# A nanobody against an MmcQ/YjbR family protein

A tryptophan sits on a strand of the target, an MmcQ/YjbR family DNA-binding protein from Weiservirinae, in a site that mixes leucines with charged side chains. The binder is a nanobody. All structures and changes in binding here are computed, not measured.

Target: MSSFTANDRVAQTILDQIGVPTLMRLGAHKVTRYLDAVTFNVKLAMPGQSRGRIMLAKVTLTPADTYNVSIGYLQRKTLDWVSLTDAEGVYVDSMVEIFRRHAKLA

Starting nanobody: QVQLVESGGGLAQAGGSLRLSCAASGRTFSIISMAWFRQPPGKEREFVAAGHWAFGSTYYADSVKGRFTISRDNAKNTVYLQMNSLKPEDTAVYYCAATEELSGLKEENFKYWGQGTQVTVSS

Here is the predicted structure of the unmutated complex.
Amino acid sequence: MSSFTANDRVAQTILDQIGVPTLMRLGAHKVTRYLDAVTFNVKLAMPGQSRGRIMLAKVTLTPADTYNVSIGYLQRKTLDWVSLTDAEGVYVDSMVEIFRRHAKLA
Amino acid sequence: QVQLVESGGGLAQAGGSLRLSCAASGRTFSIISMAWFRQPPGKEREFVAAGHWAFGSTYYADSVKGRFTISRDNAKNTVYLQMNSLKPEDTAVYYCAATEELSGLKEENFKYWGQGTQVTVSS
Repeated sequence: MSSFTANDRVAQTILDQIGVPTLMRLGAHKVTRYLDAVTFNVKLAMPGQSRGRIMLAKVTLTPADTYNVSIGYLQRKTLDWVSLTDAEGVYVDSMVEIFRRHAKLA
Repeated sequence: QVQLVESGGGLAQAGGSLRLSCAASGRTFSIISMAWFRQPPGKEREFVAAGHWAFGSTYYADSVKGRFTISRDNAKNTVYLQMNSLKPEDTAVYYCAATEELSGLKEENFKYWGQGTQVTVSS
């Protein structure tokens, strides 16, 4: 087992909570670990669009032991963030369900 | 709280170069983007360049493409702006900005700001 730093513990816990089957359905890749968060790419479509695109997901564990979940992408021409999901202060069951619902549609 | 400190500004001749640095300190562990903005004399502050660390991509205003390069030192939470082929219209106060949010790269999207460093390009 590879060693984990303090930065890896929260990130790995979040990934384990979401679960490998869900992450695989989302096409999760390019995982980056932060002290209180994890980011990774997913392939998802916006509502009403059939063509998927690479988006960035960020899941943050807050000091209140809740999660913030942001999923979306950056429009390169306008530099605007286009949000698919923006949930703040949710508990683990809701955080995981966000990803499971997206994975069912993928 | 994150603190940003710019350095490297000063006087340059047209056609010359300067390298700006922006060091982030404090609670920097979740910063996801850093950017440079500038305010020319008597004008509104405008976007110059940004790095998005989660996407691993860089973005430039059309007016500086090919002349300016943004880069970072991951170990030090420091971003640089290499400014080549300077023109008098590059004269401005240059500000470093940062955010931990997944957001756009517009001025209103950045939470933390440095106090600015003056760049003056003479003809």

Numbering runs sequentially along each chain, rather than following an antibody scheme. Each mutant is made from the running best, initially the starting nanobody, and all substitutions are in the binder.

## Phenylalanine 29 to leucine, tyrosine 59 to valine

Q: What is this pair's predicted effect on binding?

A: Neutral, so the running best stays. In CDR1, Phe29 rests on target Leu35, whereas leucine only grazes target Asn7 and Tyr34. In CDR2, the shorter valine loosens Tyr59's packing against target Leu74, Arg76 and Leu79. These lighter contacts seem tolerable.

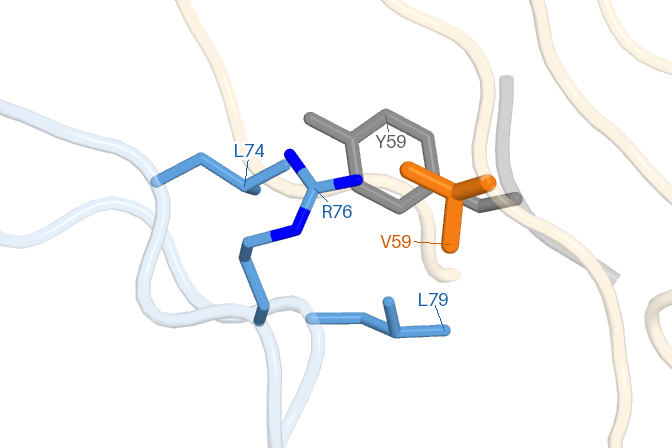
Tyrosine 59 to valine near target Leu74, Arg76 and Leu79, with the old side chain gray, the new orange and target residues blue. In every panel, a dashed line is a polar contact in that particular model; a bond that most other predictions lack is treated as absent in the text.

## Serine 103 to tryptophan, leucine 105 to methionine

Q: Would this mutant be expected to hold the target more firmly?

A: No, far less firmly, and it cannot be placed reliably. In CDR3, Ser103 skims target Leu74 and Trp81, where tryptophan may not fit. Leu105 packs against target Leu74 and Leu79 and hydrogen-bonds to Leu79, backbone to backbone. Either substitution could be responsible.

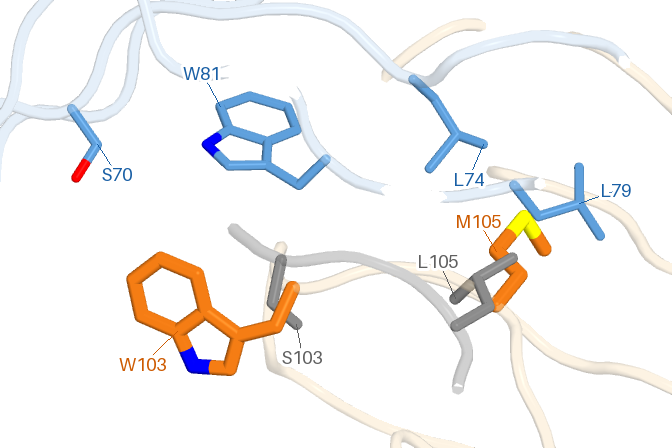
Serine 103 to tryptophan and leucine 105 to methionine near target Leu74, Leu79 and Trp81.

## Threonine 58 to leucine, glutamate 100 to leucine, glycine 104 to lysine, leucine 105 to phenylalanine

Q: Where is this mutant predicted to rank against the running best?

A: Far below, with no dependable binding arrangement. Binder Thr58 and Glu100 make backbone hydrogen bonds to target Arg76 and Lys58, respectively. Gly104 lightly brushes target Leu74, Leu79, Asp80 and Trp81, so enlarging it and Leu105 may crowd that surface.

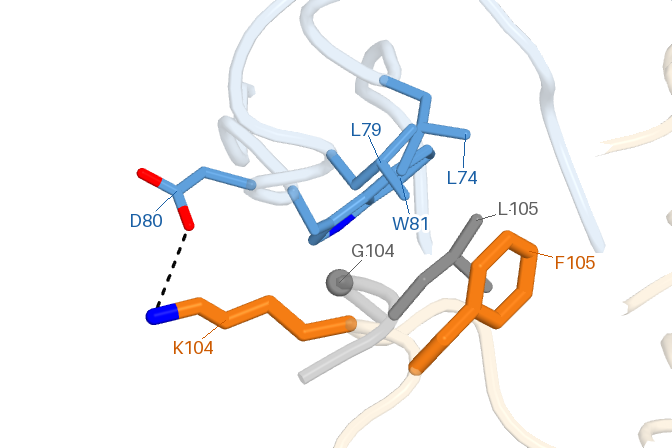
Glycine 104 to lysine and leucine 105 to phenylalanine near target Leu74, Leu79, Asp80 and Trp81.

## Phenylalanine 29 to isoleucine, tyrosine 59 to phenylalanine, serine 103 to tyrosine, lysine 106 to glycine

Q: What is the computed effect on binding?

A: Strongly negative, and the mutant's position is uncertain. Glycine cannot make Lys106's salt bridge to target Asp80, and position 103 again receives a bulky ring. Both are plausible causes, inseparable here from the other substitutions.

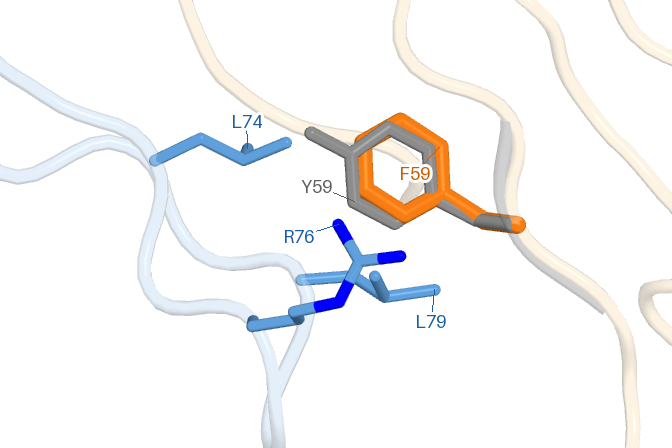
Tyrosine 59 to phenylalanine, overlaid on the earlier design's pose, near target Leu74, Arg76 and Leu79.

## Phenylalanine 29 to serine, leucine 105 to isoleucine

Q: Is this mutant predicted to grip more tightly?

A: No, much less tightly, and no trustworthy complex emerges. Serine removes the ring that meets target Leu35. Isoleucine stays hydrophobic but branches nearer the backbone, which may fit target Leu74 and Leu79 poorly.

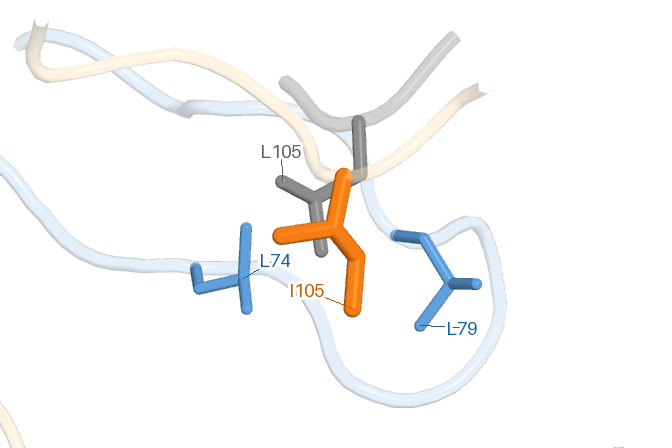
Leucine 105 to isoleucine near target Leu74 and Leu79.

## Leucine 102 to arginine, lysine 106 to leucine

Q: How does this mutant's predicted binding rank?

A: Far below the running best, with its placement unresolved. Leu102 nestles among target Leu56, Lys58, Ser70 and Trp81. Arginine would bring positive charge beside that lysine, while leucine at 106 cannot pair with target Asp80.

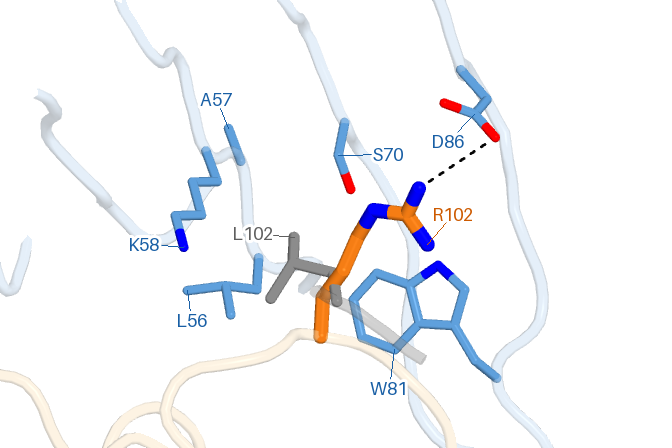
Leucine 102 to arginine near target Leu56, Lys58, Ser70 and Trp81.

## Threonine 58 to asparagine, leucine 105 to isoleucine

Q: What effect on binding is predicted?

A: A large negative one, again without a reliable complex. Binder Thr58's bond to target Arg76 involves backbone and might survive asparagine. Isoleucine 105 recurs with a different partner, raising suspicion without isolating it.

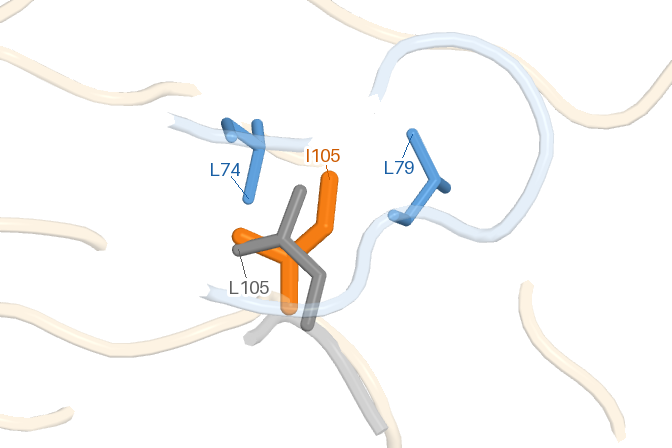
Leucine 105 to isoleucine beside target Leu74 and Leu79.

## Phenylalanine 29 to serine, lysine 106 to leucine

Q: Would these substitutions strengthen the modelled hold?

A: No, they weaken it greatly. Ser29 only brushes target Tyr34 and Leu35, and Leu106 trades the salt bridge for glancing contact with target Thr78, Leu79 and Asp80. Binder Thr58 also loses its hydrogen bond. The missing charge pair is a likely contributor.

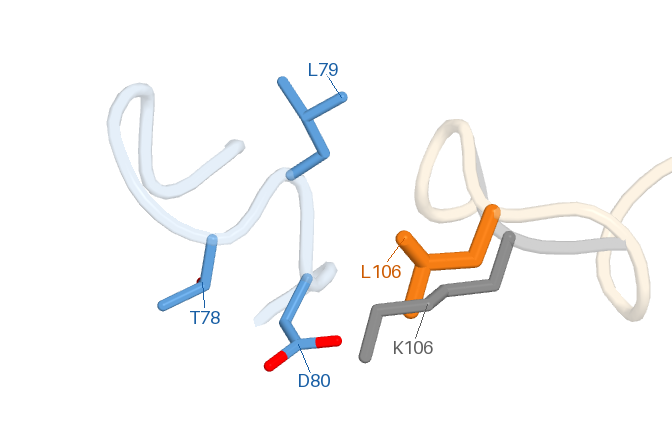
Lysine 106 to leucine near target Thr78, Leu79 and Asp80.

## Tyrosine 59 to phenylalanine, leucine 105 to lysine

Q: Where does the prediction place this mutant?

A: Far below the running best, and how it would dock is unclear. Position 59 loses only a hydroxyl, whereas position 105 would bring a charge against target Leu74 and Leu79, chemically the likelier problem.

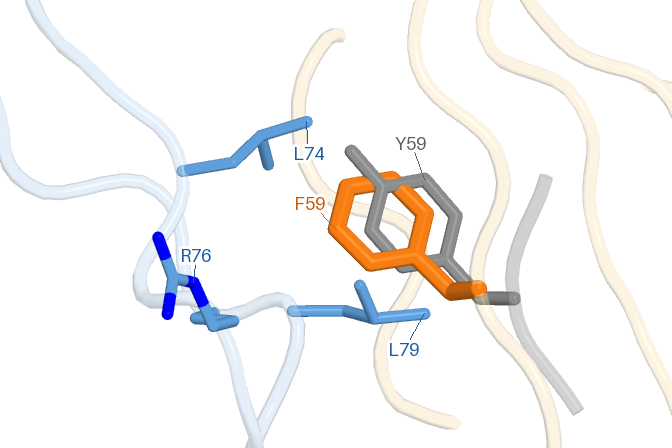
Tyrosine 59 to phenylalanine near target Leu74, Arg76 and Leu79.

## Isoleucine 31 to threonine, glutamate 108 to lysine

Q: What is the expected effect on binding?

A: Positive, and this mutant becomes the running best. CDR1 position 31 grazes target Tyr34 before and after, CDR3 position 108 has no lasting contact, and binder Thr58 loses its bond to target Arg76. The contacts do not explain the gain.

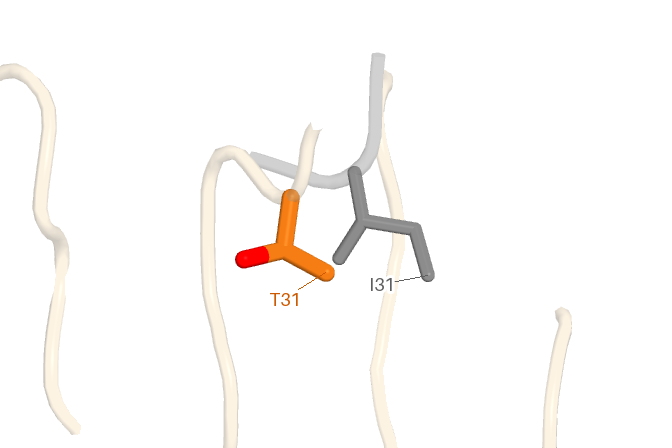
Isoleucine 31 to threonine, with no target residue close enough to draw.

## Phenylalanine 29 to serine, serine 30 to asparagine, serine 33 to alanine, leucine 102 to isoleucine

Q: Is a firmer hold predicted for this mutant?

A: Yes, and all four substitutions carry forward. Binder Asn30 replaces serine's packing on target Tyr34 with a hydrogen bond to the backbone of target Leu35, which may help. Ile102 keeps leucine's four partners. Phe29 has already lost steady contact in the running best, and serine just skims target Asn7 and Tyr34. Position 33 stays uninvolved. Binder Thr58 regains its bond, while binder Ile32 stops packing against target Tyr34.

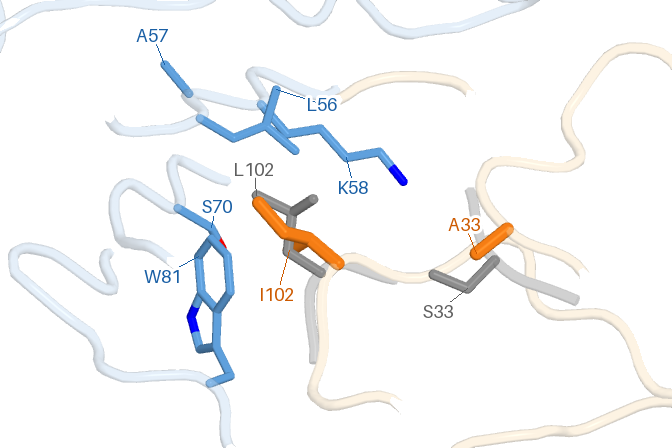
Leucine 102 to isoleucine and serine 33 to alanine, with target Leu56, Lys58, Ser70 and Trp81.

## Alanine 54 to arginine, tyrosine 59 to tryptophan

Q: How does this mutant rank in computed binding?

A: Far below the running best. In CDR2, Arg54 keeps alanine's contact with target Leu56, reaches target Thr32 and Tyr34, and hydrogen-bonds to the latter. Trp59 keeps tyrosine's partners. However, binder Thr58 loses its bond and Ile102 leaves target Ser70, suggesting that the added bulk shifts the fit.

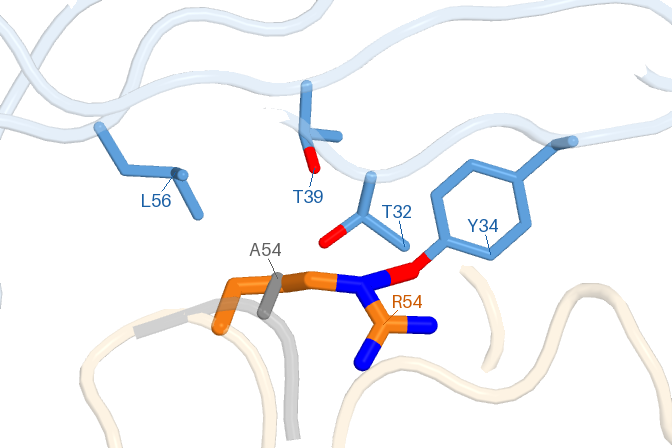
Alanine 54 to arginine near target Thr32, Tyr34, Thr39 and Leu56.

## Methionine 34 to threonine, serine 103 to glycine

Q: What do these substitutions do to predicted binding?

A: They improve it, making a new running best. Binder position 34 has no steady target contact either way, and Gly103 skims target Leu74 and Trp81 as serine does. Binder Phe55 gains packing against target Asn41. Glycine may let CDR3 settle better, though neither substitution is tested alone.

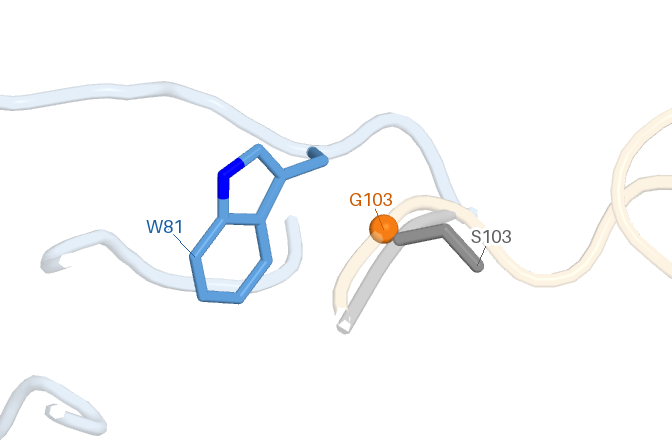
Serine 103 to glycine near target Trp81.

## Asparagine 30 to serine, tyrosine 59 to lysine

Q: Would this mutant be expected to bind more firmly?

A: No, less firmly. Binder Ser30 loses the bond to target Leu35 and only grazes Tyr34. Lys59 still lies against target Leu74 and Leu79 and adds hydrogen bonds to the backbone of target Gln75 and Arg76. Binder Phe55 trades target Asn41 for Leu74, and binder Thr58's bond disappears. The new bonds apparently fail to compensate.

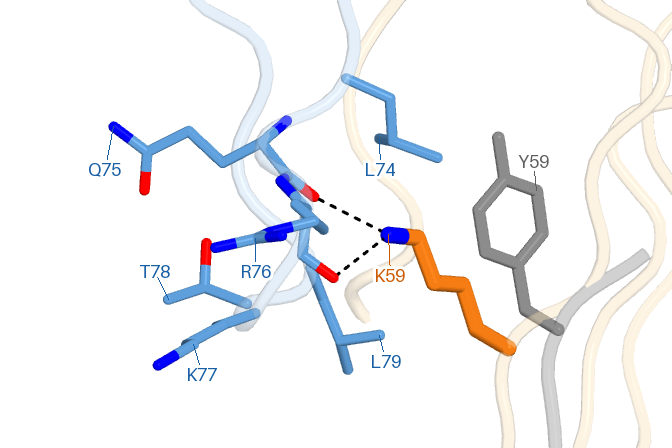
Tyrosine 59 to lysine near target Leu74, Gln75, Arg76 and Leu79.

## Alanine 54 to leucine, isoleucine 102 to asparagine

Q: What rank is predicted for this mutant?

A: Far below the running best. Binder Leu54 meets target Thr39 and Leu56, as alanine does. Asn102 hydrogen-bonds to target Ser70 but stops packing against target Lys58, which forms a salt bridge with binder Glu101. The binder's Asn30, His52 and Phe55 lose target Leu35, Leu74 and Asn41, respectively. A polar amide may suit the greasy surroundings of position 102 poorly.

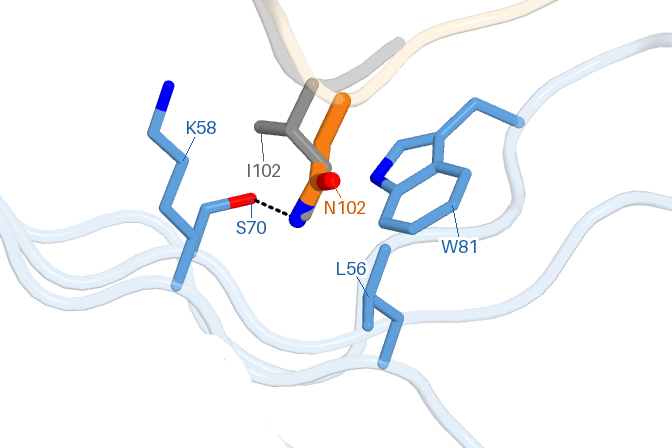
Isoleucine 102 to asparagine near target Leu56, Lys58, Ser70 and Trp81.

## Threonine 58 to valine, glutamate 100 to arginine, isoleucine 102 to proline, leucine 105 to glutamine

Q: What is the modelled effect on binding?

A: Strongly negative. Binder Val58 loses target Arg76, and Pro102 loses target Ser70. Arg100 and Gln105 retain the old contacts, but put positive charge near target Lys58 and polarity against leucines, possibly at a cost. The binder's Asn30, His52 and Ala54 also shed contacts, despite gains at Phe55 and Glu101.

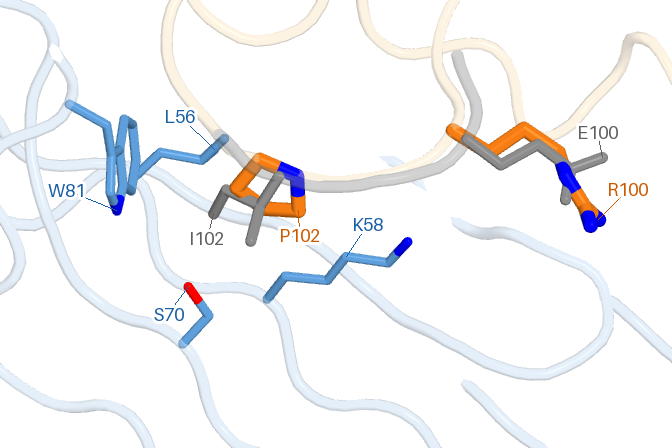
Isoleucine 102 to proline and glutamate 100 to arginine near target Leu56, Lys58, Ser70 and Trp81.

## What the target wants

The best design overall is the mutant that adds Thr34 and Gly103. It also carries Ser29, Asn30, Thr31, Ala33, Ile102 and Lys108, and is predicted to bind far better than the start, with a confidently modelled interface.

Final nanobody: QVQLVESGGGLAQAGGSLRLSCAASGRTSNTIATAWFRQPPGKEREFVAAGHWAFGSTYYADSVKGRFTISRDNAKNTVYLQMNSLKPEDTAVYYCAATEEIGGLKEKNFKYWGQGTQVTVSS

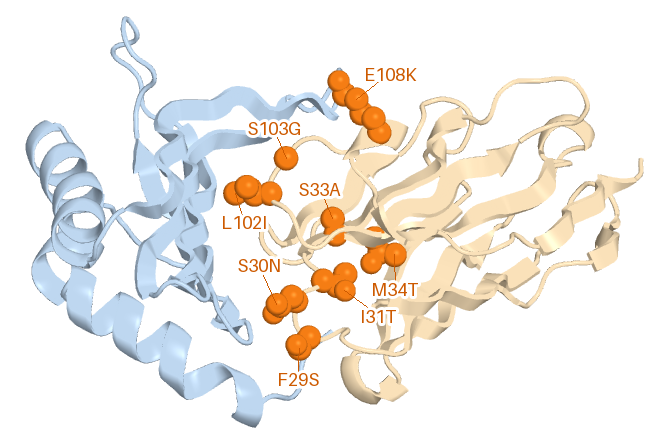
The final complex, with the target pale blue, the binder pale orange and side chains that differ from the start as orange spheres.

Because substitutions come in groups, preferences at single positions are inferences. In CDR3, the predictions favor leucine or isoleucine at 102 against target Leu56 and Trp81, glycine or serine at 103, leucine at 105 against target Leu74 and Leu79, and lysine at 106 opposite target Asp80. Backbone hydrogen bonds from Glu100 and Leu105 tie this loop to the target.

Elsewhere in the binder, they favor Asn30 bonding to target Leu35, a small Ala54, and Phe55 spread across target Asn41, Ile54, Met55, Leu56 and Tyr73. His52, Tyr59 and framework Phe47 help cover the target's Leu74 and Leu79, although valine at 59 is tolerated in one mutant. Thr58's hydrogen bond appears dispensable.

The predictions disfavor bulk at binder positions 54 and 103, polar residues or proline at 102, replacing Leu105 and removing Lys106's charge. Extra hydrogen bonds do not appear to make up for a poorer fit.